# Designing an antibody Fv against a Sulfobacillus monooxygenase

The target is the antibiotic biosynthesis monooxygenase from Sulfobacillus.

Target sequence: MVVLTAHYVTRPEDTDAILTDLATMTELVRMHEPGCAEYRVLRRVDQPHELLLYEAYQDQAALEAHSATAYFQEIVLGRIVPRLISRERTLWTVAGDPV

Starting Fv, with its heavy and light chains each numbered sequentially: VH: QVQLPESGPRLVKPSETLSLTCSVSGESISSSGKFWTWIRQHPGKGLEWIGNIFSIGITRYSPSLKTRLTISIDTSKNQFYLRLNSATAADTAVYYCARVRYGDEGNSLVVHYRVVWGQGTTVTVSS VL: DIVMTQSPLSLPVTPGEPASISCRSSQSLQASEVNSYLDWYLQKPGQSPQLLIYLNSNRASGVPDRFSGSGSGTYFTLKISRVEAEDVGVYYCMQREQEPYTFGQGTKVEIK

Predicted complex (target, then binder):
Amino acid sequence: MVVLTAHYVTRPEDTDAILTDLATMTELVRMHEPGCAEYRVLRRVDQPHELLLYEAYQDQAALEAHSATAYFQEIVLGRIVPRLISRERTLWTVAGDPV
Amino acid sequence: QVQLPESGPRLVKPSETLSLTCSVSGESISSSGKFWTWIRQHPGKGLEWIGNIFSIGITRYSPSLKTRLTISIDTSKNQFYLRLNSATAADTAVYYCARVRYGDEGNSLVVHYRVVWGQGTTVTVSS
Amino acid sequence: DIVMTQSPLSLPVTPGEPASISCRSSQSLQASEVNSYLDWYLQKPGQSPQLLIYLNSNRASGVPDRFSGSGSGTYFTLKISRVEAEDVGVYYCMQREQEPYTFGQGTKVEIK
């Protein structure tokens, strides 16, 4: 299990448009990526323009397949990332699993 | 190197269907991380985006062409296609296919954007 | 549709001199403080268009650093710090903020 967190800081005026694009991403991942166990978009309670994507993949190959999809390329890289104030991605493993 | 030669009839009669093929060489059209595009260049005018297709069959069309337009893909032939019904003189143009891909640099907000164009093919719609 | 208007439409240049092309959009192309959905293409004589600048200010791979893009909102500029003979052709701006993606009319750059 490979877990990715992506912390997005948005301008307040962009947050709703970005959430709409991320809802589209969530549906496409659900439909096309059996290797993705979880794909959740979280909104920070006290800073609603900050988003956290929690993504769980069965293995590294499933994560790489996600990043290589044409819809990830168009929606995330083409539409979302250029609008962000900051983007910070962190990889995790389940504690206790071999590295 | 990826190459994208366009082919099809040079002359199309009004009301007939304009049909073009983009043949992809140097990479698989079904490989992920890319989408495939048609653009045209009108005589004495500029460039016009026609539409995109992804290898999984998802399409995006210019609204002005949508009702006449079909873009399709055949992964077994490594080709994608443009079909424009009910051709008029306004459809006279040089037609280009292109491959678009984005590069991801991790935490960077600079998303590398790469476009490879075909050589173009001229289509004239005339009686 | 977002209308893209280039100026000038014809630009005679002298090699070694700077050149500047402007592009105006009918709606904002702003993505962030630093990014705008505005690309620049060059179509050299007899060739297909090639990408020069993406997201307003980023040079495409292999593009010389004498090319630079700037601007924000609805007004953008492509600059060539010192024109070379190989820079002749038609320059297009393109927006990809919303579909349909639209191009300017083109600016023909030619040697005086």
């Amino acid at each position: 299990m490979v877990v990715l967190t992506a912390h997005y800081v948005t301008r307040p005026e962009d947050t709703d448009a970005i959430l709409t694009d991320l809802a589209t991403m969530t549906e496409l991942v659900r439909m096309h990526e059996p290797g993705c166990a979880e794909y959740r978009v979280l909104r920070r309670v006290d800073q609603p323009h900050e988003l956290l994507l929690y993504e769980a993949y069965q293995d590294q190959a499933a994560l790489e397949a996600h990043s290589a999809t044409a819809y990830f390329q168009e929606i995330v890289l083409g539409r979302i990332v250029p609008r962000l104030i900051s983007r910070e991605r962190t990889l995790w493993t389940v504690a206790g699993d071999p590295v | 190197q990826v190459q994208l030669p366009e082919s099809g009839p040079r002359l199309v009669k009004p009301s007939e269907t304009l049909s073009l093929t983009c043949s992809v060489s140097g990479e698989s059209i079904s490989s992920s991380g890319k989408f495939w595009t048609w653009i045209r260049q009108h005589p004495g005018k500029g460039l016009e985006w026609i539409g995109n297709i992804f290898s999984i069959g998802i399409t995006r069309y210019s609204p002005s062409l949508k009702t006449r337009l079909t873009i399709s893909i055949d992964t077994s032939k490594n080709q994608f296609y443009l079909r424009l019904n009910s051709a008029t003189a306004a459809d006279t143009a040089v037609y280009y296919c292109a491959r678009v891909r984005y590069g991801d640099e991790g935490n960077s907000l600079v998303v590398h954007y790469r476009v490879v164009w075909g050589q173009g093919t001229t289509v004239t719609v005339s009686s | 549709d977002i209308v893209m208007t280039q100026s000038p439409l014809s630009l005679p240049v002298t090699p070694g001199e700077p050149a500047s092309i402007s592009c105006r959009s009918s709606q904002s192309l702003q993505a962030s403080e630093v990014n705008s959905y505005l690309d620049w293409y060059l179509q050299k004589p007899g060739q297909s268009p090639q990408l020069l600048i993406y997201l307003n200010s980023n040079r495409a791979s292999g593009v010389p650093d004498r090319f630079s893009g700037s601007g924000s909102g609805t007004y953008f500029t492509l600059k060539i710090s010192r024109v070379e003979a190989e820079d002749v052709g038609v320059y297009y701006c393109m927006q990809r903020e919303q579909e349909p993606y639209t191009f300017g009319q083109g600016t023909k750059v030619e040697i005086k």

All structures and all effects of sequence changes described here are computed predictions, not measurements.

## The CDR3 loops and the site around target Pro82

Problem 1. The starting Fv is the first template, meaning the best design so far. Heavy Tyr102 in CDR-H3 lies against target Gln73, Leu77 and Gly78, and its backbone hydrogen-bonds to Gln73. Light Leu55 in CDR-L2 rests on target Pro82. Would you keep or drop a mutant with heavy Tyr102 to His and light Leu55 to Ile?

Solution. Drop it; predicted binding suffers badly. The mutant has no reliable bound position. A smaller, more polar ring may cover the target helix poorly, or isoleucine's branching may fit the proline less well.

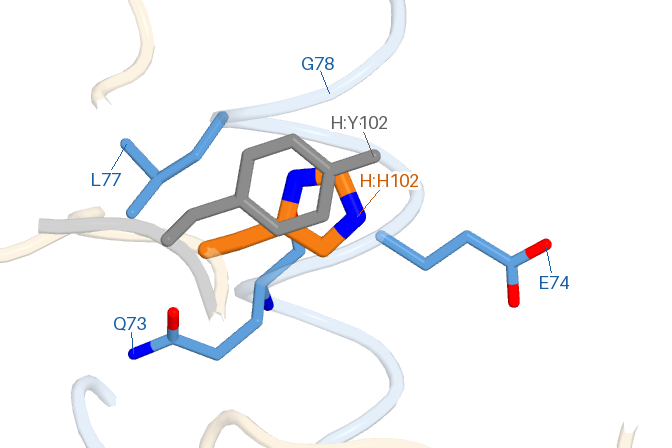
Heavy Tyr102 to His is overlaid on the template's pose, with the old side chain gray, the new one orange, and target Gln73, Glu74, Leu77 and Gly78 blue. Only one of the repeated predictions is pictured each time, with dashes for its possible hydrogen bonds; the discussion ignores those that don't recur across predictions.

Problem 2. Light Glu97 in CDR-L3 forms a salt bridge with target Arg83. What does light Glu97 to Leu do to affinity?

Solution. It lowers predicted affinity sharply, leaving the docking uncertain. Leucine cannot pair with arginine's charge, which suggests that this template, with its particular surrounding residues, depends on the salt bridge.

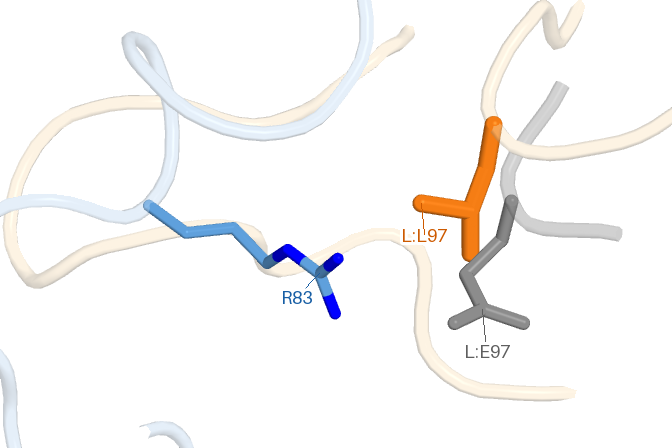
Light Glu97 to Leu is shown beside target Arg83.

Problem 3. Light Asn35 in CDR-L1 and light Leu55 both touch target Pro82, and the asparagine also hydrogen-bonds to its backbone. Can you say what light Asn35 to Met with light Leu55 to Val does to the interaction?

Solution. The pair greatly loosens the modelled interaction, and no dependable pose emerges. Methionine lacks the hydrogen-bonding amide and valine has less reach than leucine, so either could weaken the hold on the proline.

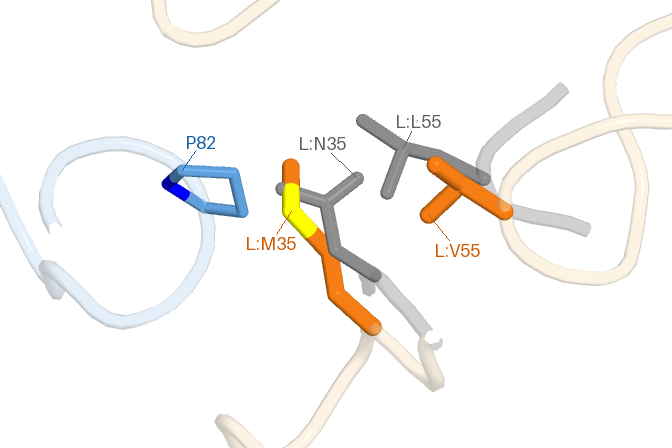
Light Asn35 to Met and Leu55 to Val are shown with target Pro82.

Problem 4. Heavy Val111 in CDR-H3 sits against target Leu77 and Val81. Would you keep or drop heavy Val111 to Met?

Solution. Either way; predicted binding hardly shifts, and the template stays as it is. Methionine touches the same residues. This hydrophobic patch seems to accept a longer, flexible side chain without rewarding it.

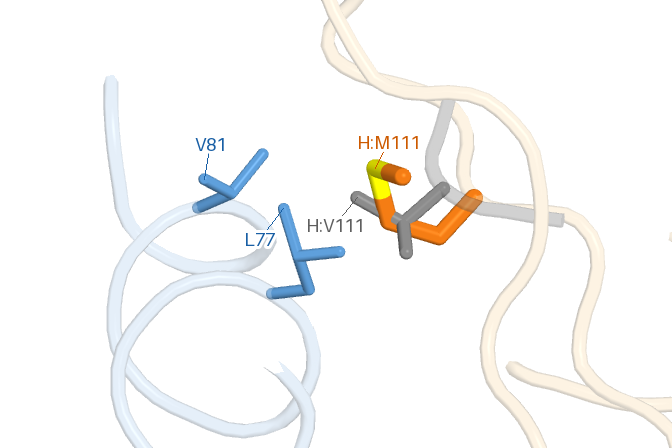
Heavy Val111 to Met is shown with target Leu77 and Val81.

## CDR-L1 and the heavy-chain loops

Problem 5. Heavy Gly33 in CDR-H1 shares a backbone hydrogen bond with target Ala68. In CDR-H2, heavy Phe54 covers target Ala70 and Glu74, while heavy Ile58 grazes target Leu28. Light Ala31 in CDR-L1 touches target Pro82 and Arg83. What do heavy Gly33 to His, Phe54 to Tyr and Ile58 to Trp, plus light Ala31 to Trp, do to affinity?

Solution. They lower computed affinity steeply, and the Fv cannot be placed with confidence. Every substitution adds bulk, so crowding is plausible, though no single position can be blamed.

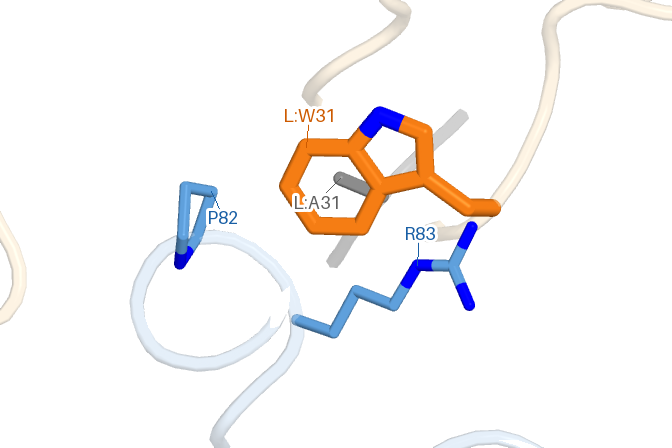
Light Ala31 to Trp is shown with target Pro82 and Arg83.

Problem 6. Heavy Lys34 in CDR-H1 brushes target Ala70, and heavy Ile56 in CDR-H2 meets target His32 and Tyr71. In CDR-L1, light Ala31 and Tyr37 contact target Pro82 and Arg83, and the tyrosine hydrogen-bonds to the backbone of target Arg79. How does the interaction respond to heavy Lys34 to Val and Ile56 to Leu, with light Ala31 to Asp and Tyr37 to Asp?

Solution. It is predicted to loosen severely, with no trustworthy pose. Acids near arginines look attractive, but aspartate probably cannot replace tyrosine's reach or broad packing surface. The other substitutions may contribute too.

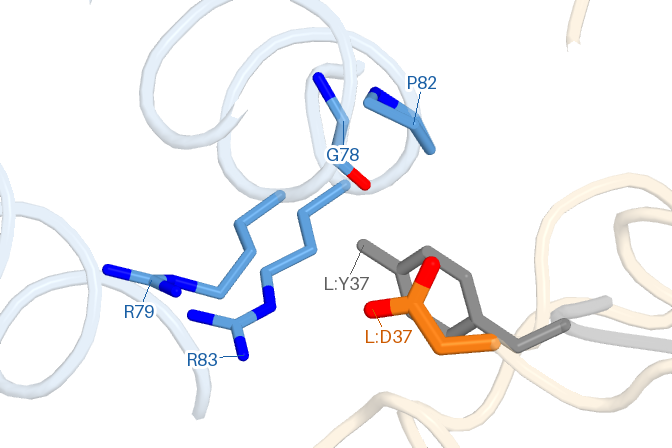
Light Tyr37 to Asp is shown with target Gly78, Arg79, Pro82 and Arg83.

Problem 7. In CDR-H3, heavy Gly103 skims target Leu77, and the backbone of heavy Gly106 hydrogen-bonds to target Arg87. Light Ser32 in CDR-L1 bonds to the target backbone at Pro82, as light Tyr37 does at Arg79. Would you keep heavy Gly103 to Thr and Gly106 to Pro, with light Ser32 to Glu and Tyr37 to Pro?

Solution. Drop this mutant; expected binding is far weaker, and its placement is unresolved. Proline restricts the backbone and has no amide hydrogen to donate, so either loop might be bent away from its partners.

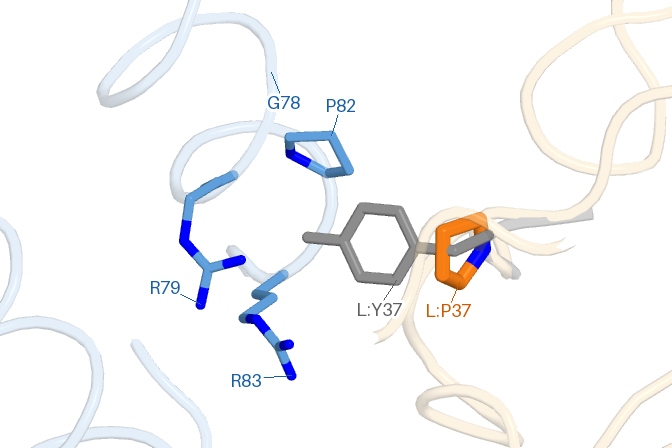
Light Tyr37 to Pro is overlaid on the template's pose near target Arg79, Pro82 and Arg83.

Problem 8. Heavy Asp104 in CDR-H3 touches target Leu77 and forms salt bridges with target Arg87 and Arg89. Light Ala31, Ser32 and Leu55 gather around target Pro82. What happens to affinity with heavy Asp104 to Leu and light Ala31 to Leu, Ser32 to Pro and Leu55 to Ile?

Solution. Predicted affinity falls a long way, and no reliable contacts can be read. The missing charge is conspicuous, but the mutant also removes the serine hydroxyl and alters the packing around target Pro82, so the loss cannot be pinned on the salt bridges.

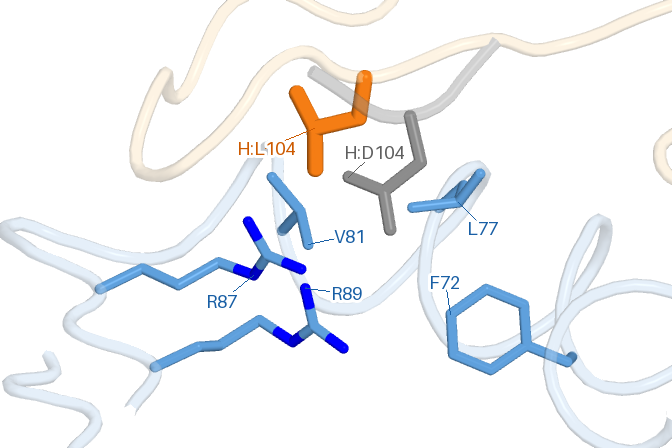
Heavy Asp104 to Leu is shown with target Leu77, Arg87 and Arg89.

Problem 9. Heavy Leu109 in CDR-H3 nestles against target Leu84 and Ser86. Light Ala31 and Ser32 engage target Pro82, while neighboring light Glu33 has no consistent partner. Can you say how heavy Leu109 to Pro, with light Ala31 to Asp, Ser32 to Thr and Glu33 to Ser, affects the interaction?

Solution. They loosen the computed interaction drastically, leaving no well-defined complex. Proline may distort CDR-H3, and aspartate may be costly to strip of water where alanine sits in the template.

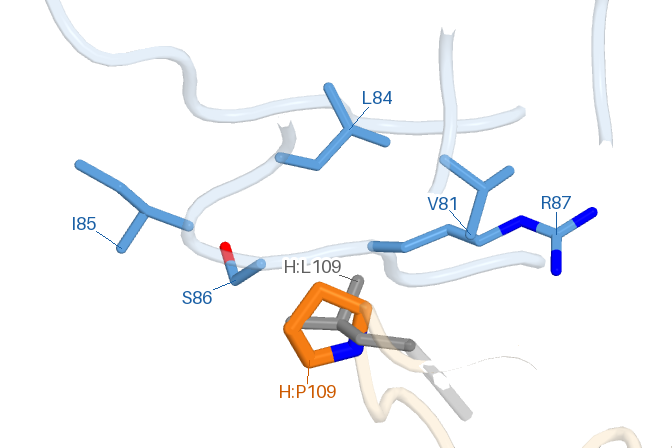
Heavy Leu109 to Pro is shown with target Val81, Leu84 and Ser86.

Problem 10. Light Asn35 and Tyr37 both lean on target Pro82 and hydrogen-bond to the target backbone, at Pro82 and Arg79 respectively. Would you keep or drop light Asn35 to Asp with light Tyr37 to Leu?

Solution. Drop it; modelled binding suffers heavily, with no convincing pose. Backbone carbonyls need hydrogen-bond donors, and neither a carboxylate nor a leucine side chain supplies one. That is a likely cause, although the two effects are not separated.

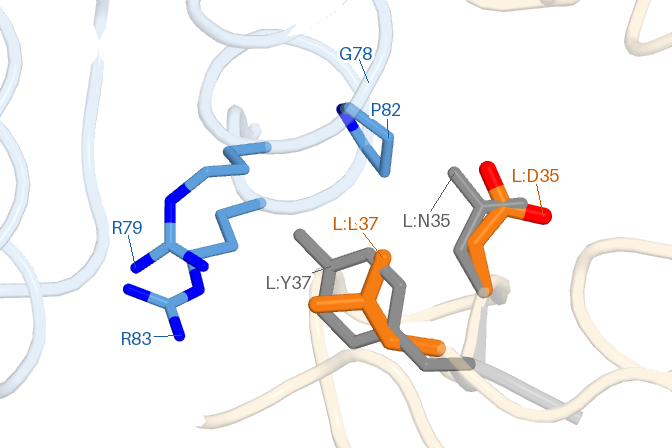
Light Asn35 to Asp and Tyr37 to Leu are shown with target Arg79, Pro82 and Arg83.

## CDR-H1 and the surface near target Ala70

Problem 11. Heavy Phe35 in CDR-H1 makes no lasting target contact, while heavy Phe54 lies over target Ala70 and Glu74. What do heavy Phe35 to His and Phe54 to Met do to affinity?

Solution. They raise predicted affinity, and this mutant becomes the template. Heavy His35 hydrogen-bonds to the backbone of target Ala70 and touches both Ala70 and Glu74. Heavy Met54 settles against target Ala70 and Tyr71, while heavy Tyr102 loses its backbone bond to target Gln73. A polar ring beside a flexible hydrophobic chain may suit this surface better than two phenylalanines, but the credit belongs to the pair.

Problem 12. Heavy Ser32 in CDR-H1 touches target Ala68. Light Ala31 contacts target Pro82 and Arg83, and in this template its backbone bonds to target Arg11. What becomes of the interaction with heavy Ser32 to Tyr and light Ala31 to Asp?

Solution. It is expected to loosen greatly, and the bound arrangement becomes uncertain. Both old side chains are small, so their sites may not accommodate a large ring or a charge.

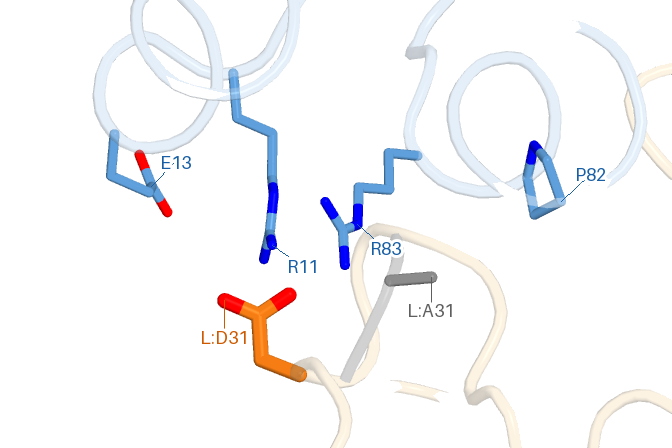
Light Ala31 to Asp is overlaid on the template's pose near target Arg11, Glu13, Pro82 and Arg83.

## CDR-H3, CDR-L3 and the target's arginines

Problem 13. The backbone of heavy Gly106 bonds to target Arg87, and light Glu97 pairs with target Arg83. Heavy Arg101 in CDR-H3 and light Gln98 in CDR-L3 have no persistent target partners. Would you keep heavy Arg101 to Glu and Gly106 to Glu, with light Glu97 to Leu and Gln98 to Glu?

Solution. Keep it; predicted binding improves greatly, and all four substitutions enter the template. None of the new glutamates holds a steady target contact, but the backbone of light Leu97 hydrogen-bonds to target Arg79. New bonds also link the backbone of heavy Ser108 to target Arg87, and light Tyr101 to target Glu74. Heavy Arg60 no longer sits near the like charge of target Arg79. Packing is lost between heavy Tyr102 and target Leu77, and between heavy Asn107 and target Glu88.

A more negative Fv may suit this arginine-rich surface, and the loops may settle differently. Light Glu97 to Leu is very harmful alone in Problem 2, so its effect appears to depend on the surrounding sequence.

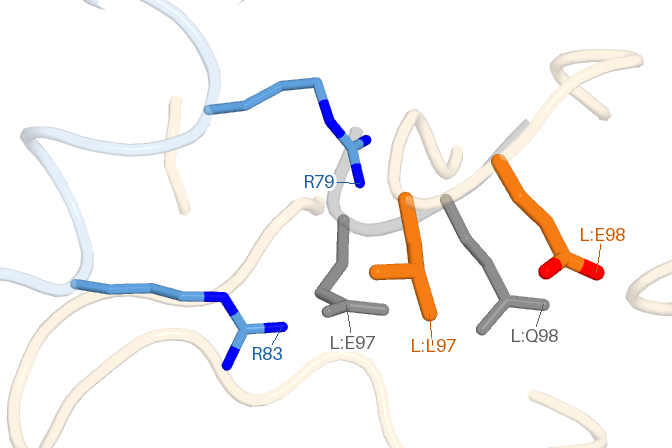
Light Glu97 to Leu and Gln98 to Glu are shown with target Arg79 and Arg83.

Problem 14. Heavy Tyr102 now lies along target Gln73, Glu74 and Gly78, and heavy Leu109 against target Leu84 and Ser86. Light Ser32 bonds to the backbone of target Pro82, and light Tyr101 in CDR-L3 to target Glu74. What do heavy Tyr102 to Asn and Leu109 to Phe, with light Ser32 to Ile and Tyr101 to Arg, do to affinity?

Solution. They cut modelled affinity sharply, and no credible pose remains. Arginine could in principle pair with target Glu74, but lost aromatic packing, a missing serine hydroxyl or the bulkier phenylalanine may outweigh any such gain.

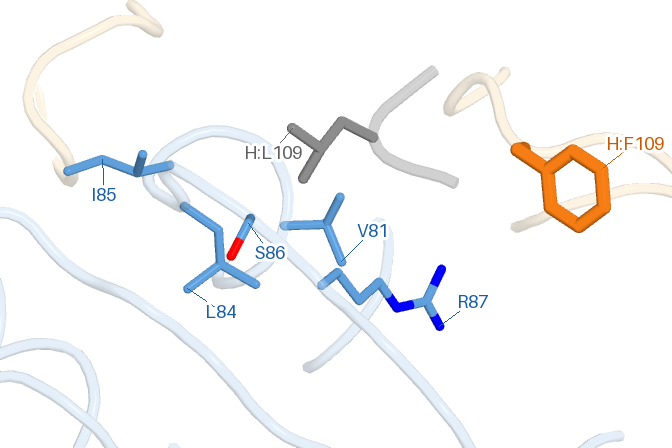
Heavy Leu109 to Phe is overlaid on the template's pose near target Val81, Leu84 and Ser86.

Problem 15. Heavy Ser108 in CDR-H3 bonds through its backbone to target Arg87. Light Tyr37 presses against and hydrogen-bonds to target Arg79 and Arg83, while light Ser32 and Tyr101 bond to target Pro82 and Glu74 respectively. Can you say what heavy Ser108 to Thr, with light Ser32 to Ala, Tyr37 to Leu and Tyr101 to Lys, does to the interaction?

Solution. The predicted interaction is far looser. Heavy Thr108 only grazes target Val81 and Arg87, and light Leu37 merely rests on target Pro82. The backbones of light Ala31 and Leu97 lose their bonds to target Arg11 and Arg79 respectively.

There are gains as well. Light Lys101 forms a salt bridge with target Glu74, and light Ala32 touches target Arg83 while bonding backbone to backbone with Pro82. CDR-H3 adds contacts with target Leu77 and Arg89. These apparently cannot repay the lost hydrogen bonds and aromatic packing.

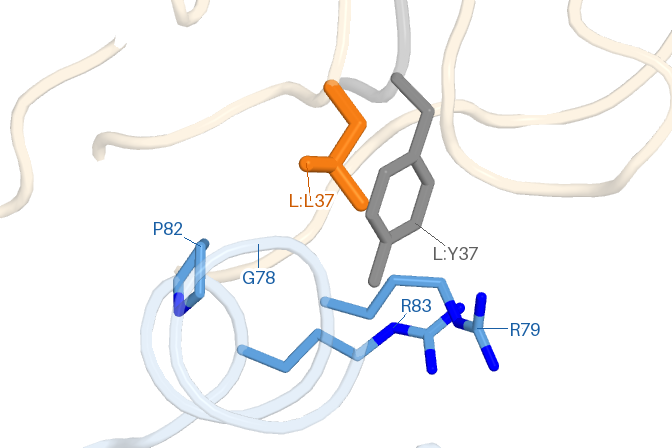
Light Tyr37 to Leu is shown with target Gly78, Arg79, Pro82 and Arg83.

Problem 16. Heavy Asp104 touches target Leu77 and, in this template, forms a salt bridge with target Arg87. Would you keep or drop heavy Asp104 to Gly?

Solution. Keep it; computed binding improves, making this the new template. Glycine gives up the salt bridge and scarcely reaches target Leu77, but its neighbors gain. The backbone of heavy Glu105 bonds to target Arg87, heavy Asn107 bonds to the backbone of target Arg89, and heavy Leu109 reaches target Val81. Glycine's conformational freedom probably lets the loop fit the target strand more closely.

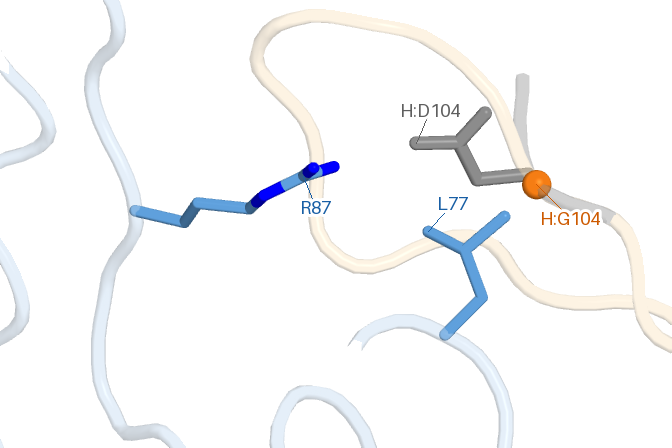
Heavy Asp104 to Gly is shown with target Leu77 and Arg87.

Problem 17. Heavy Leu109 now fits among target Val81, Leu84 and Ser86. What does heavy Leu109 to Phe alone do to affinity?

Solution. It lowers predicted affinity by a wide margin. Phenylalanine touches target Ile85 and Ser86 but loses Val81 and Leu84. Both side chains are hydrophobic, so shape is the likely issue: a flat, rigid ring seems unable to sit where branched leucine does.

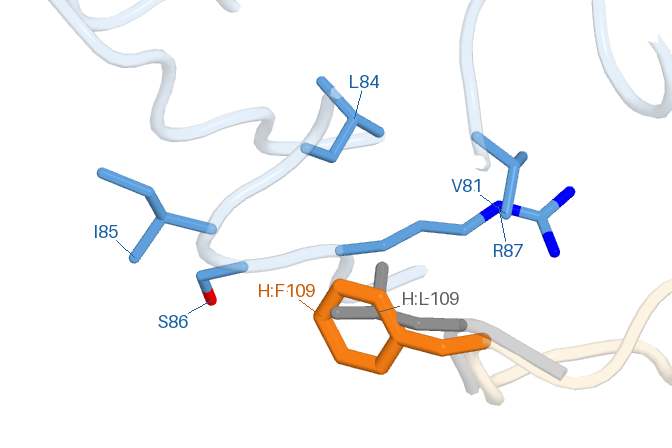
Heavy Leu109 to Phe is shown with target Val81, Leu84, Ile85 and Ser86.

Problem 18. Heavy Asn107 in CDR-H3 lies against target Arg89 and bonds to its backbone. Light Ala31 touches target Pro82, the backbone of light Leu97 bonds to target Arg79, and light Tyr101 bonds to target Glu74. How does the interaction change with heavy Asn107 to Glu and light Ala31 to Trp, Leu97 to Trp and Tyr101 to Ser?

Solution. The modelled interaction loosens severely, with no secure placement. Glutamate lacks asparagine's donor group, serine is much shorter than tyrosine, and the tryptophans may crowd the interface. Any of these could contribute.

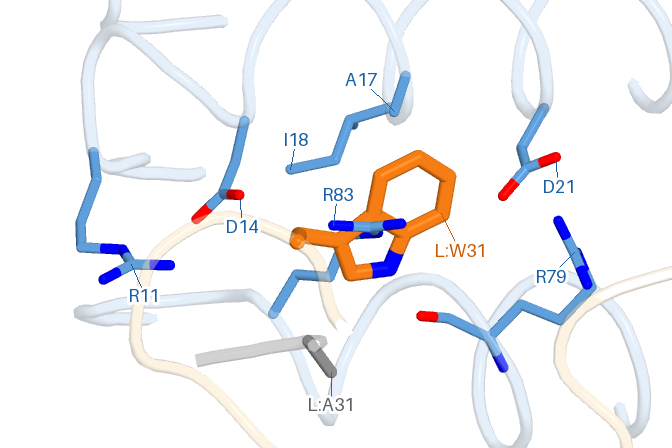
Light Ala31 to Trp is overlaid on the template's pose near target Arg11, Asp14, Arg79 and Arg83.

## The whole interface

The best design is the mutant from Problem 16, predicted to bind far better than the starting Fv. It carries heavy Phe35 to His, Phe54 to Met, Arg101 to Glu, Asp104 to Gly and Gly106 to Glu, with light Glu97 to Leu and Gln98 to Glu.

Final sequence: VH: QVQLPESGPRLVKPSETLSLTCSVSGESISSSGKHWTWIRQHPGKGLEWIGNIMSIGITRYSPSLKTRLTISIDTSKNQFYLRLNSATAADTAVYYCARVEYGGEENSLVVHYRVVWGQGTTVTVSS VL: DIVMTQSPLSLPVTPGEPASISCRSSQSLQASEVNSYLDWYLQKPGQSPQLLIYLNSNRASGVPDRFSGSGSGTYFTLKISRVEAEDVGVYYCMQRLEEPYTFGQGTKVEIK

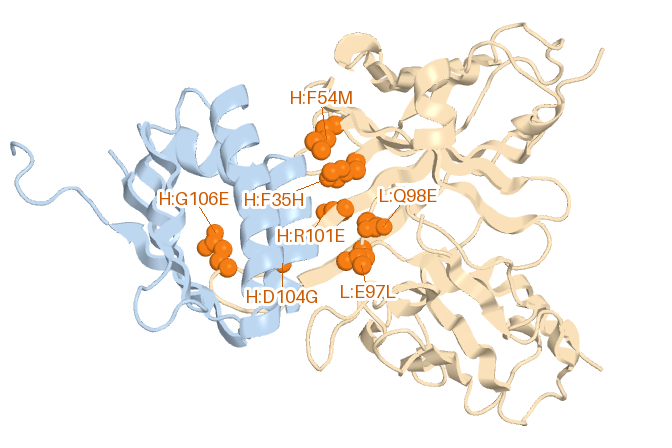
The final complex is shown with the target pale blue, the binder pale orange and the side chains that differ from the start as orange spheres.

Around target Ala70 and Tyr71, the predictions favor a hydrogen-bonding histidine at heavy position 35 together with methionine at heavy 54, flanked by hydrophobic heavy Ile56 and Ile58. Target Glu74 takes a salt bridge from heavy Arg60 and a hydrogen bond from light Tyr101, with heavy Tyr102 alongside.

Along the target strand, they favor a flexible, acidic CDR-H3. With glycine at heavy 104, the loop's backbone engages target Arg87, while heavy Glu106 and Asn107 meet target Arg89 through a salt bridge and a hydrogen bond. The adjoining hydrophobic patch prefers leucine to phenylalanine at heavy 109, whereas valine and methionine serve about equally at heavy 111 in the starting Fv.

Around target Pro82, they favor retaining small light Ala31, hydrophobic light Leu55 and the donors light Ser32, Asn35 and Tyr37. Every mutant that alters this group fares much worse, though always with several substitutions at once. Overall, the predictions argue against prolines in the contact loops, large rings in place of small contact residues, and the removal of side chains that hydrogen-bond to the target backbone.